Designing a nanobody against a NIPSNAP domain-containing protein

This site asks a binder to cover greasy leucine and methionine side chains while accommodating the charged glutamate, lysine and arginine residues around them. Burying a nonpolar surface is usually favorable, but burying a charge without a partner is costly. The target is a NIPSNAP domain-containing protein, possibly just one domain of it, and the binder is a nanobody. All structures and binding effects here are model predictions, so experiments might show something different.

Target sequence: MTSQLRIYTMKPGAMEPFVALWREHVVPARAVYGFGVTGSWTTPDGAEFVWVVEFDGDLAAFEAADKAYYDSPERAALPTSPAEYIASMDLRMLAPVA

Starting nanobody: DVQLVESGGGLVQPGGSLRLSCAASGDILIILTMGWYRQAPGKQRELVATITLYGTTEYADSVKGRFTISRDNAKNTVYLQMNSLRPEDTAVYYCNAGALTSLDDYEDYWGQGTLVTVSS

Here is the predicted structure of the unmutated complex.
Amino acid sequence: MTSQLRIYTMKPGAMEPFVALWREHVVPARAVYGFGVTGSWTTPDGAEFVWVVEFDGDLAAFEAADKAYYDSPERAALPTSPAEYIASMDLRMLAPVA
Amino acid sequence: DVQLVESGGGLVQPGGSLRLSCAASGDILIILTMGWYRQAPGKQRELVATITLYGTTEYADSVKGRFTISRDNAKNTVYLQMNSLRPEDTAVYYCNAGALTSLDDYEDYWGQGTLVTVSS
Repeated sequence: MTSQLRIYTMKPGAMEPFVALWREHVVPARAVYGFGVTGSWTTPDGAEFVWVVEFDGDLAAFEAADKAYYDSPERAALPTSPAEYIASMDLRMLAPVA
Repeated sequence: DVQLVESGGGLVQPGGSLRLSCAASGDILIILTMGWYRQAPGKQRELVATITLYGTTEYADSVKGRFTISRDNAKNTVYLQMNSLRPEDTAVYYCNAGALTSLDDYEDYWGQGTLVTVSS
């Protein structure tokens, strides 16, 4: 199981339309490529969207699936690019704490 | 828009070494994969090496053990250390990056290339 923390700083006014796109379209499209969602949050100031994506495989398999998703017809079919809402991204691989 | 600028090419004798650098600049959200490709006159462009955001590498069989790819994510820069150079390594070397930008989404970007000549 590989998990990745994703922290997006949103453009002004973009949180509501982004979350709608993410829930209805991004999550199902990533699921086709084996990705699941461990959880999702916003920060109290409303500026950041935070989520944890998971994949049943090692890092190499995660990275291959991520590339396939970015190249996929499912991602191309999104009504809007999620990137249009995002000012910056911080992506970090996670290790479990026992 | 993303721009890739290569440097470090030149003329070197067989058995010599060169280090290539490529810096990416522009309105970049994230760069997933960076890499080096090369094209000799009259030949198709071929993969030399790639490195992912998290350090996973791939190499063409012809360069394994002689070339090392590395990456500085804070500088959006990829390096290629080329050791034990041979005349067949002579080519224009191109930097490549798969990058996500907020305006153009996910695209592959290419540098203009840097010439490496290995000649006795």

Numbering runs sequentially along each chain, with no antibody scheme. At the start, the binder's CDR1 sets L29 against target A83, I86 and M89, I30 against L91, and L32 against Y70. In CDR2, T52 and T56 hydrogen-bond to target E63, with Y54 alongside. In CDR3, L100 and Y106 lean on target Y70, and D105 forms a salt bridge with target R75. Each round makes replacements in the binder and compares the result with the reference, the best design so far.

Round 1. With T101S and S102R in CDR3, the predicted grip on the target neither tightens nor loosens. Position 101 only grazes target A83 either way. R102 brings a positive charge near target K11, and binder L100 loses target Y70, though neither shows up as an overall cost. The starting design remains the reference.

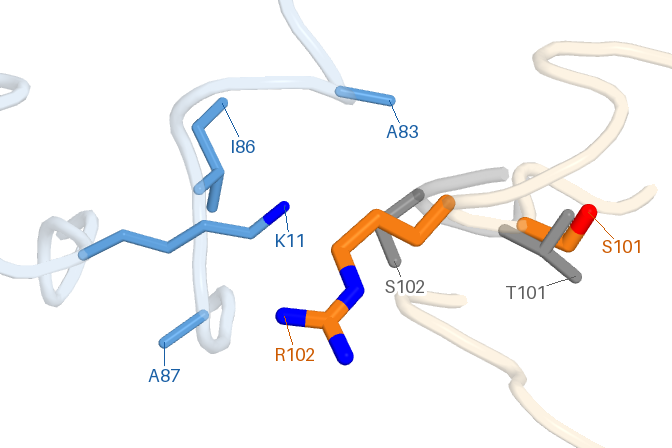
T101S and S102R near target K11, A83, I86 and A87, with old side chains gray, new ones orange and target residues blue. Dashes in these pictures mark polar contacts in a single prediction; some don't hold up in repeat predictions, and the text doesn't count them.

Round 2. Within the binder's CDR2, Y54L decreases predicted affinity. Tyrosine lies against target L59, E63 and M93 and hydrogen-bonds to Q4. Leucine keeps the first three and adds a backbone hydrogen bond to E63, but loses Q4. Either the hydroxyl or the ring could be what is missed, and the replacement is dropped.

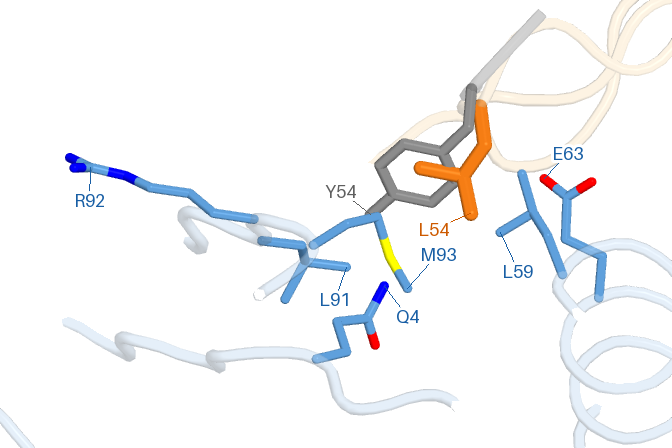
Y54L among target Q4, L59, E63, L91, R92 and M93.

Round 3. When L29I and S102D are applied, binding should weaken greatly. The nanobody adopts a different pose, in which I29 touches target M89 and L91 but no longer A83 or I86, and D102 finds no lasting partner. Either replacement could be responsible, and neither is kept.

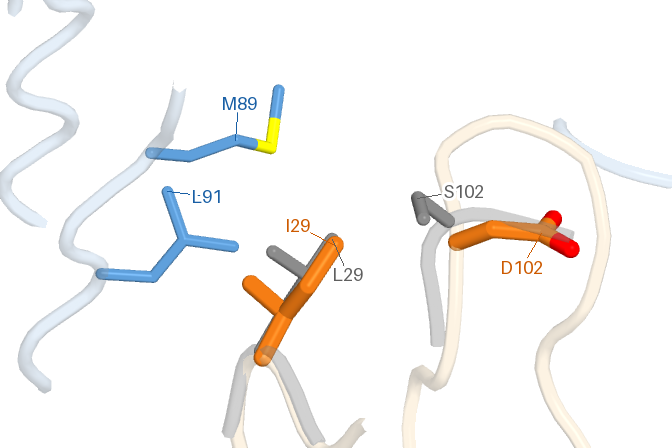
L29I and S102D with target M89 and L91, the old binder laid onto the new pose.

Round 4. In terms of predicted binding, S102K is a step backward from the reference. Like serine, lysine only brushes the target, here at K11, A83 and A87, and binder L100 again loses target Y70. Repulsion from K11 is tempting as an explanation, but the arginine variant in round 1 shows no net penalty, so the cause is uncertain. Serine stays.

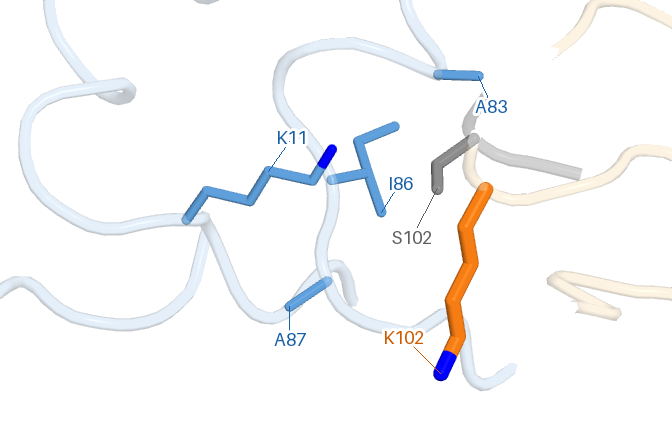
S102K beside target K11, A83, I86 and A87.

Round 5. The modelled grip of the T56S variant tightens. Threonine's hydrogen bond to target E63 goes, and serine only skims A60 and E63. However, the backbone of binder L53 now bonds to E63, and binder S102 bonds to the backbone of target I86. The gain may therefore come from how the loops settle. This becomes the reference.

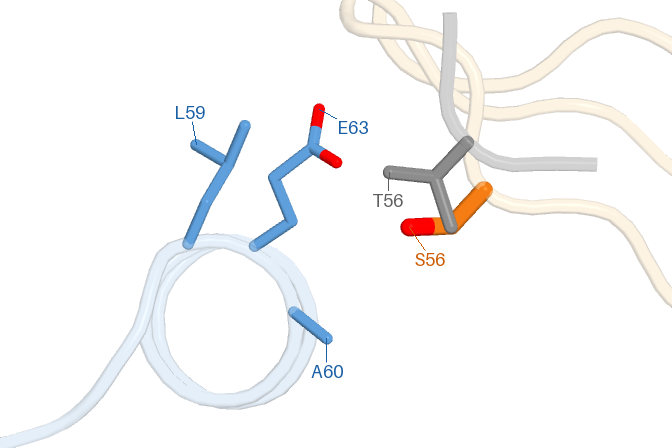
T56S next to target L59, A60 and E63.

Round 6. Together, L29V and Y54R decrease predicted affinity. The pose shifts, with V29 giving up target A83, I86 and S88 while retaining M89 and reaching L91. R54 keeps target L59 and bonds to the L94 backbone, but leaves Q4, E63 and M93. Binder T52 and L53 lose their bonds to E63, and binder L32 loses target Y70. New contacts from binder D104 to target Y70 and R75 apparently cannot compensate, and the pair is discarded.

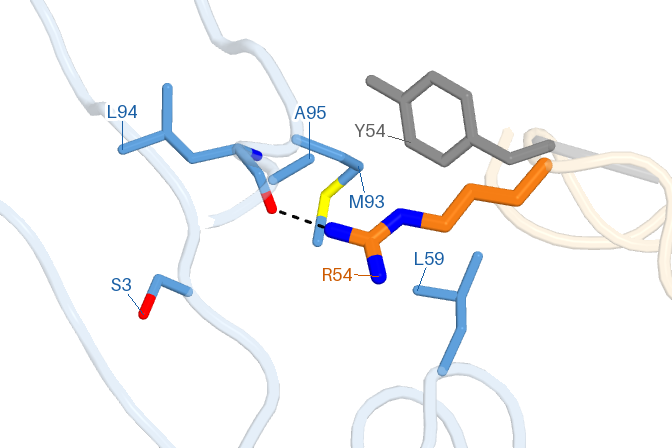
Y54R with target S3, L59, M93, L94 and A95, the old binder laid onto the new pose.

Round 7. When T33D and S102V go in, binding should weaken. Aspartate at CDR1 position 33 forms no salt bridge with target K67, merely grazing it as threonine does. Valine has no hydroxyl to maintain the bonds from S102 to the target backbone at A83 and I86, and binder L100 loses target M89. The blame cannot be divided, and the reference stands.

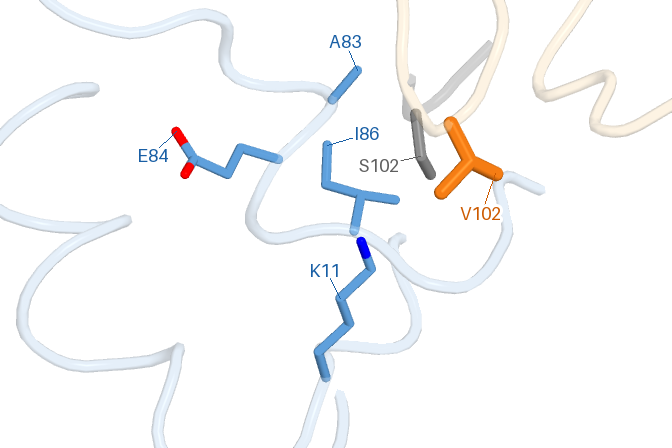
S102V beside target K11, A83, E84 and I86.

Round 8. For predicted binding, Y54F is an improvement over the reference. Removing the hydroxyl costs the bond to target Q4, but the ring keeps L59, E63 and M93 and now also reaches L91 and R92. Binder I30 gains target M89 and binder S56 bonds to E63, while binder S102 loses its bond to target I86. Broad contact from the ring seems to be worth more than the hydroxyl. F54 is carried forward.

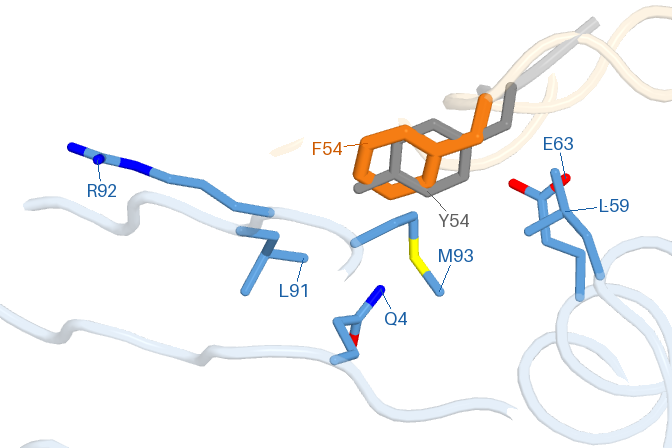
Y54F among target Q4, L59, E63, L91, R92 and M93.

Round 9. The predicted grip of the F54I variant loosens sharply. Isoleucine still meets target L59, E63 and M93 but misses L91 and R92, and the backbone bonds from binder positions 53 and 54 to E63 both disappear. A branched aliphatic chain probably cannot cover the same surface as a flat ring. F54 stays.

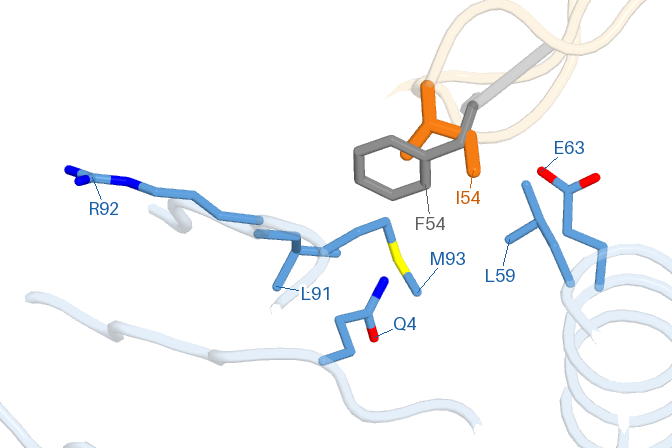
F54I among target Q4, L59, E63, L91, R92 and M93.

Round 10. The combination of T33V and F54N decreases predicted affinity. V33 loses even the faint contact with target K67. N54 hydrogen-bonds to target E63 and touches M93, but leaves L59, L91 and R92, and binder L53 loses its bond to E63. A small amide looks ill-suited to this greasy patch, although the two effects are not separated. Both are dropped.

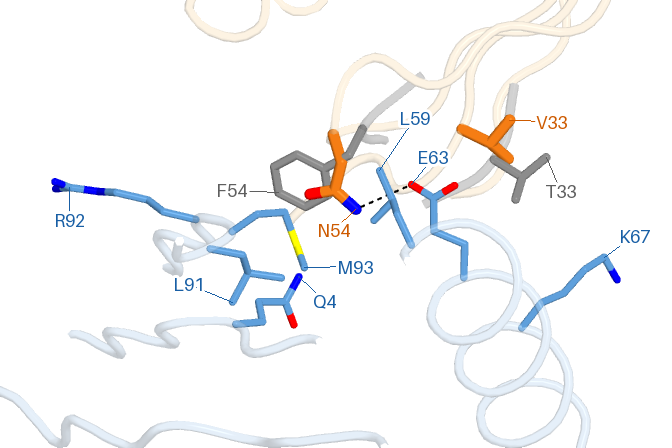
F54N and T33V with target Q4, L59, E63, K67, L91, R92 and M93.

Round 11. When L29S is applied, binding should weaken greatly. Leucine nestles against target A83, I86 and M89, whereas serine hardly reaches M89. Binder L100 also loses A83 and M89, and binder L53 loses E63. This suggests that L29 supports a hydrophobic cluster shared by CDR1 and CDR3, and it is retained.

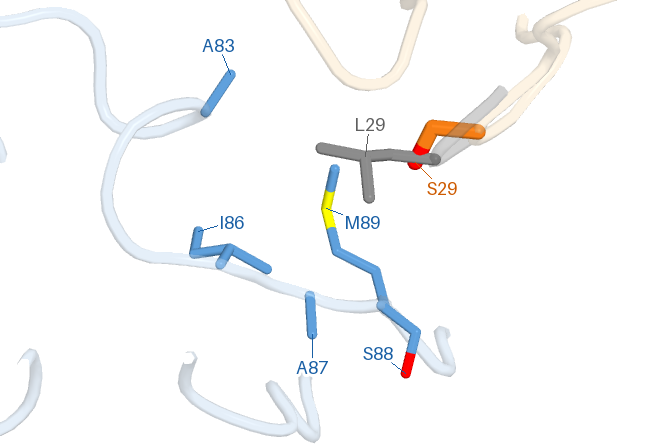
L29S near target A83, I86, A87, S88 and M89.

Round 12. In terms of predicted binding, I30V with S56V is an improvement over the reference. V30 keeps target M89 but lets go of L91. V56 trades serine's bond to target E63 for nonpolar contact with L59, while keeping A60. That trade plausibly helps, since binder T52, L53 and F54 already bond to E63, but neither replacement is tested alone. Both join the reference.

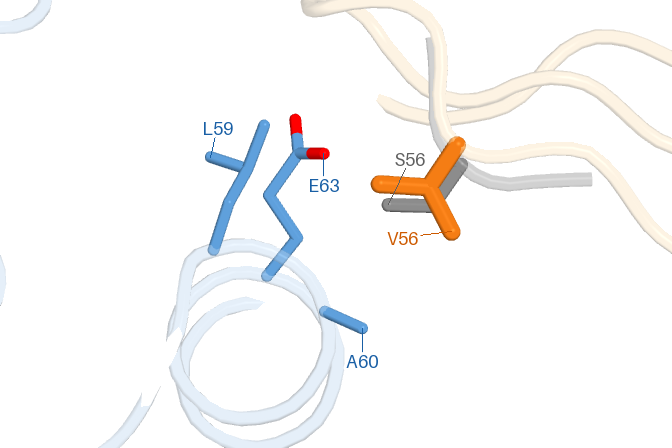
S56V next to target L59, A60 and E63.

Round 13. With L29M and F54P, the predicted grip loosens drastically. No reliable binding pose emerges, so the new contacts cannot be read. Proline lacks both the aromatic ring and a backbone NH, which could upset the contacts around target E63, but methionine may contribute too. Neither is kept.

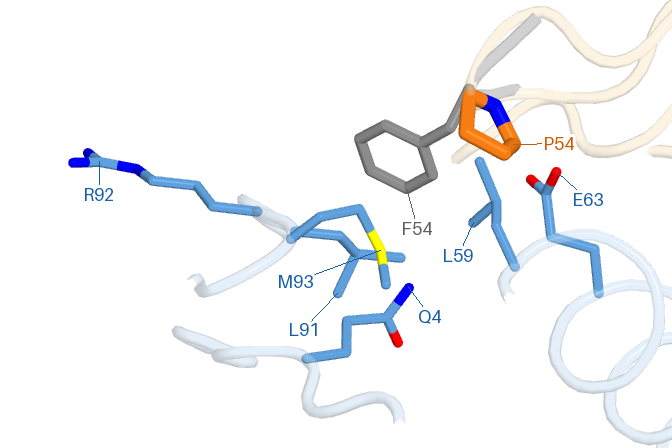
F54P with target Q4, L59, E63, L91, R92 and M93, the variant laid onto the earlier design's pose.

Round 14. Introducing F54I and S102Y greatly decreases predicted affinity. The placement of the nanobody is again uncertain. F54I is already very costly alone in round 9, so this says little about tyrosine in place of the serine that bonds to target A83. The reference is unchanged.

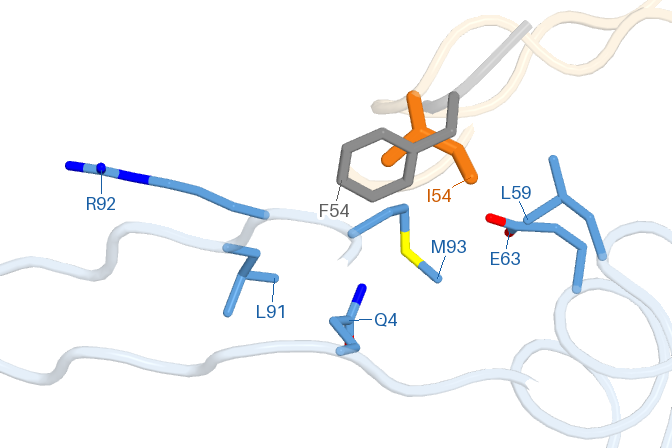
F54I with target Q4, L59, E63, L91, R92 and M93.

Round 15. When L29P and S102R are applied, binding should weaken severely. There is no trustworthy pose to inspect. Since R102 is tolerated in round 1, on an earlier background, suspicion falls on proline, which removes leucine's reach toward target A83, I86 and M89 and constrains CDR1. The pair is rejected.

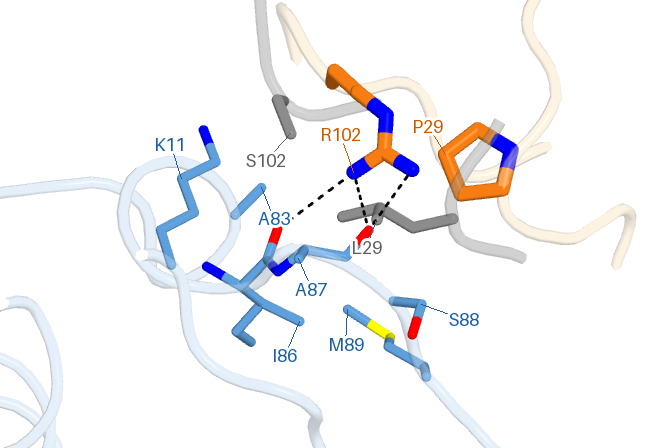
L29P and S102R with target K11, A83, I86, A87, S88 and M89.

Round 16. For predicted binding, S102P is neither a gain nor a loss. Proline gives up the bond to the backbone of target A83 and sits lightly against K11, A83 and E84. That bond therefore seems dispensable, though the reference keeps its serine.

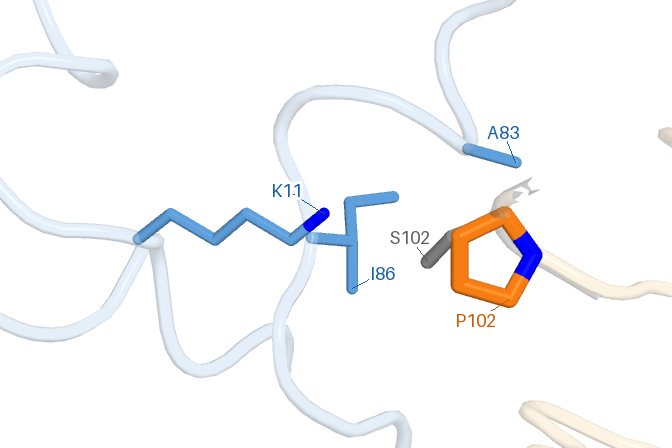
S102P beside target K11, A83 and I86.

Round 17. The predicted grip of the V56K variant loosens sharply. Valine rests on target L59 and A60, while lysine leaves the nanobody without a dependable pose. Despite the acidic target E63 nearby, a long charged chain probably fits poorly where threonine, serine and valine are accepted. V56 stays.

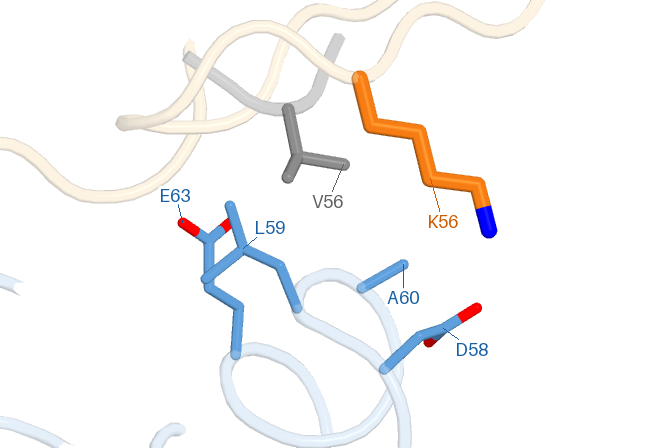
V56K near target D58, L59, A60 and E63.

Round 18. Within the binder, F54L greatly decreases predicted affinity. Leucine keeps target L59, M93 and E63, including the backbone bond, but loses L91 and R92, and binder L53 loses its bond to E63. As with isoleucine, hydrophobicity alone appears not to substitute for the ring, so F54 remains.

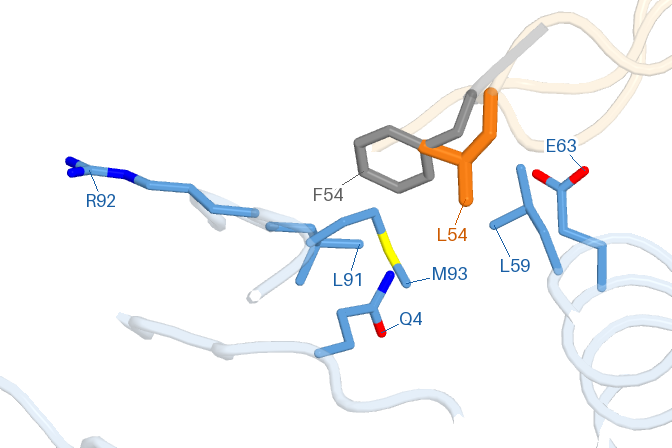
F54L among target Q4, L59, E63, L91, R92 and M93.

The best design overall is the reference from round 12, carrying I30V, Y54F and T56V, the last by way of serine. It is predicted to bind far better than the start, with a confidently modelled interface.

Final nanobody: DVQLVESGGGLVQPGGSLRLSCAASGDILVILTMGWYRQAPGKQRELVATITLFGVTEYADSVKGRFTISRDNAKNTVYLQMNSLRPEDTAVYYCNAGALTSLDDYEDYWGQGTLVTVSS

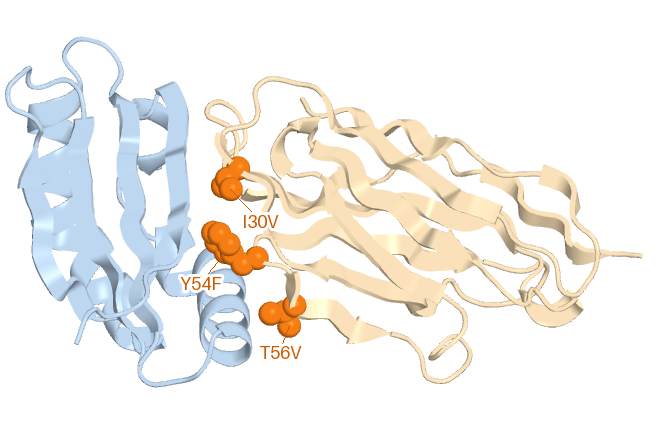
The final complex, with the target pale blue, the binder pale orange and side chains that differ from the start as orange spheres.

The predictions favor a binder that covers two hydrophobic patches. One takes an aromatic ring at binder position 54, preferably phenylalanine, across target L59, E63, L91, R92 and M93. A compact residue belongs nearby at 56, with valine in the best design. The other takes binder L29 against target A83, I86 and M89, supported by binder V30 and L100.

Between and around these patches, binder T52 and the backbone at 53 and 54 supply hydrogen bonds to target E63. Binder L32, L100 and Y106 cover target Y70, and binder D105 pairs with target R75, although none of these binder residues is varied. Binder position 102 is more forgiving, accepting serine or proline. The predictions argue against nonaromatic residues at 54, lysine at 56 or 102, and replacing L29, where serine is very costly and the other replacements lose out as parts of pairs.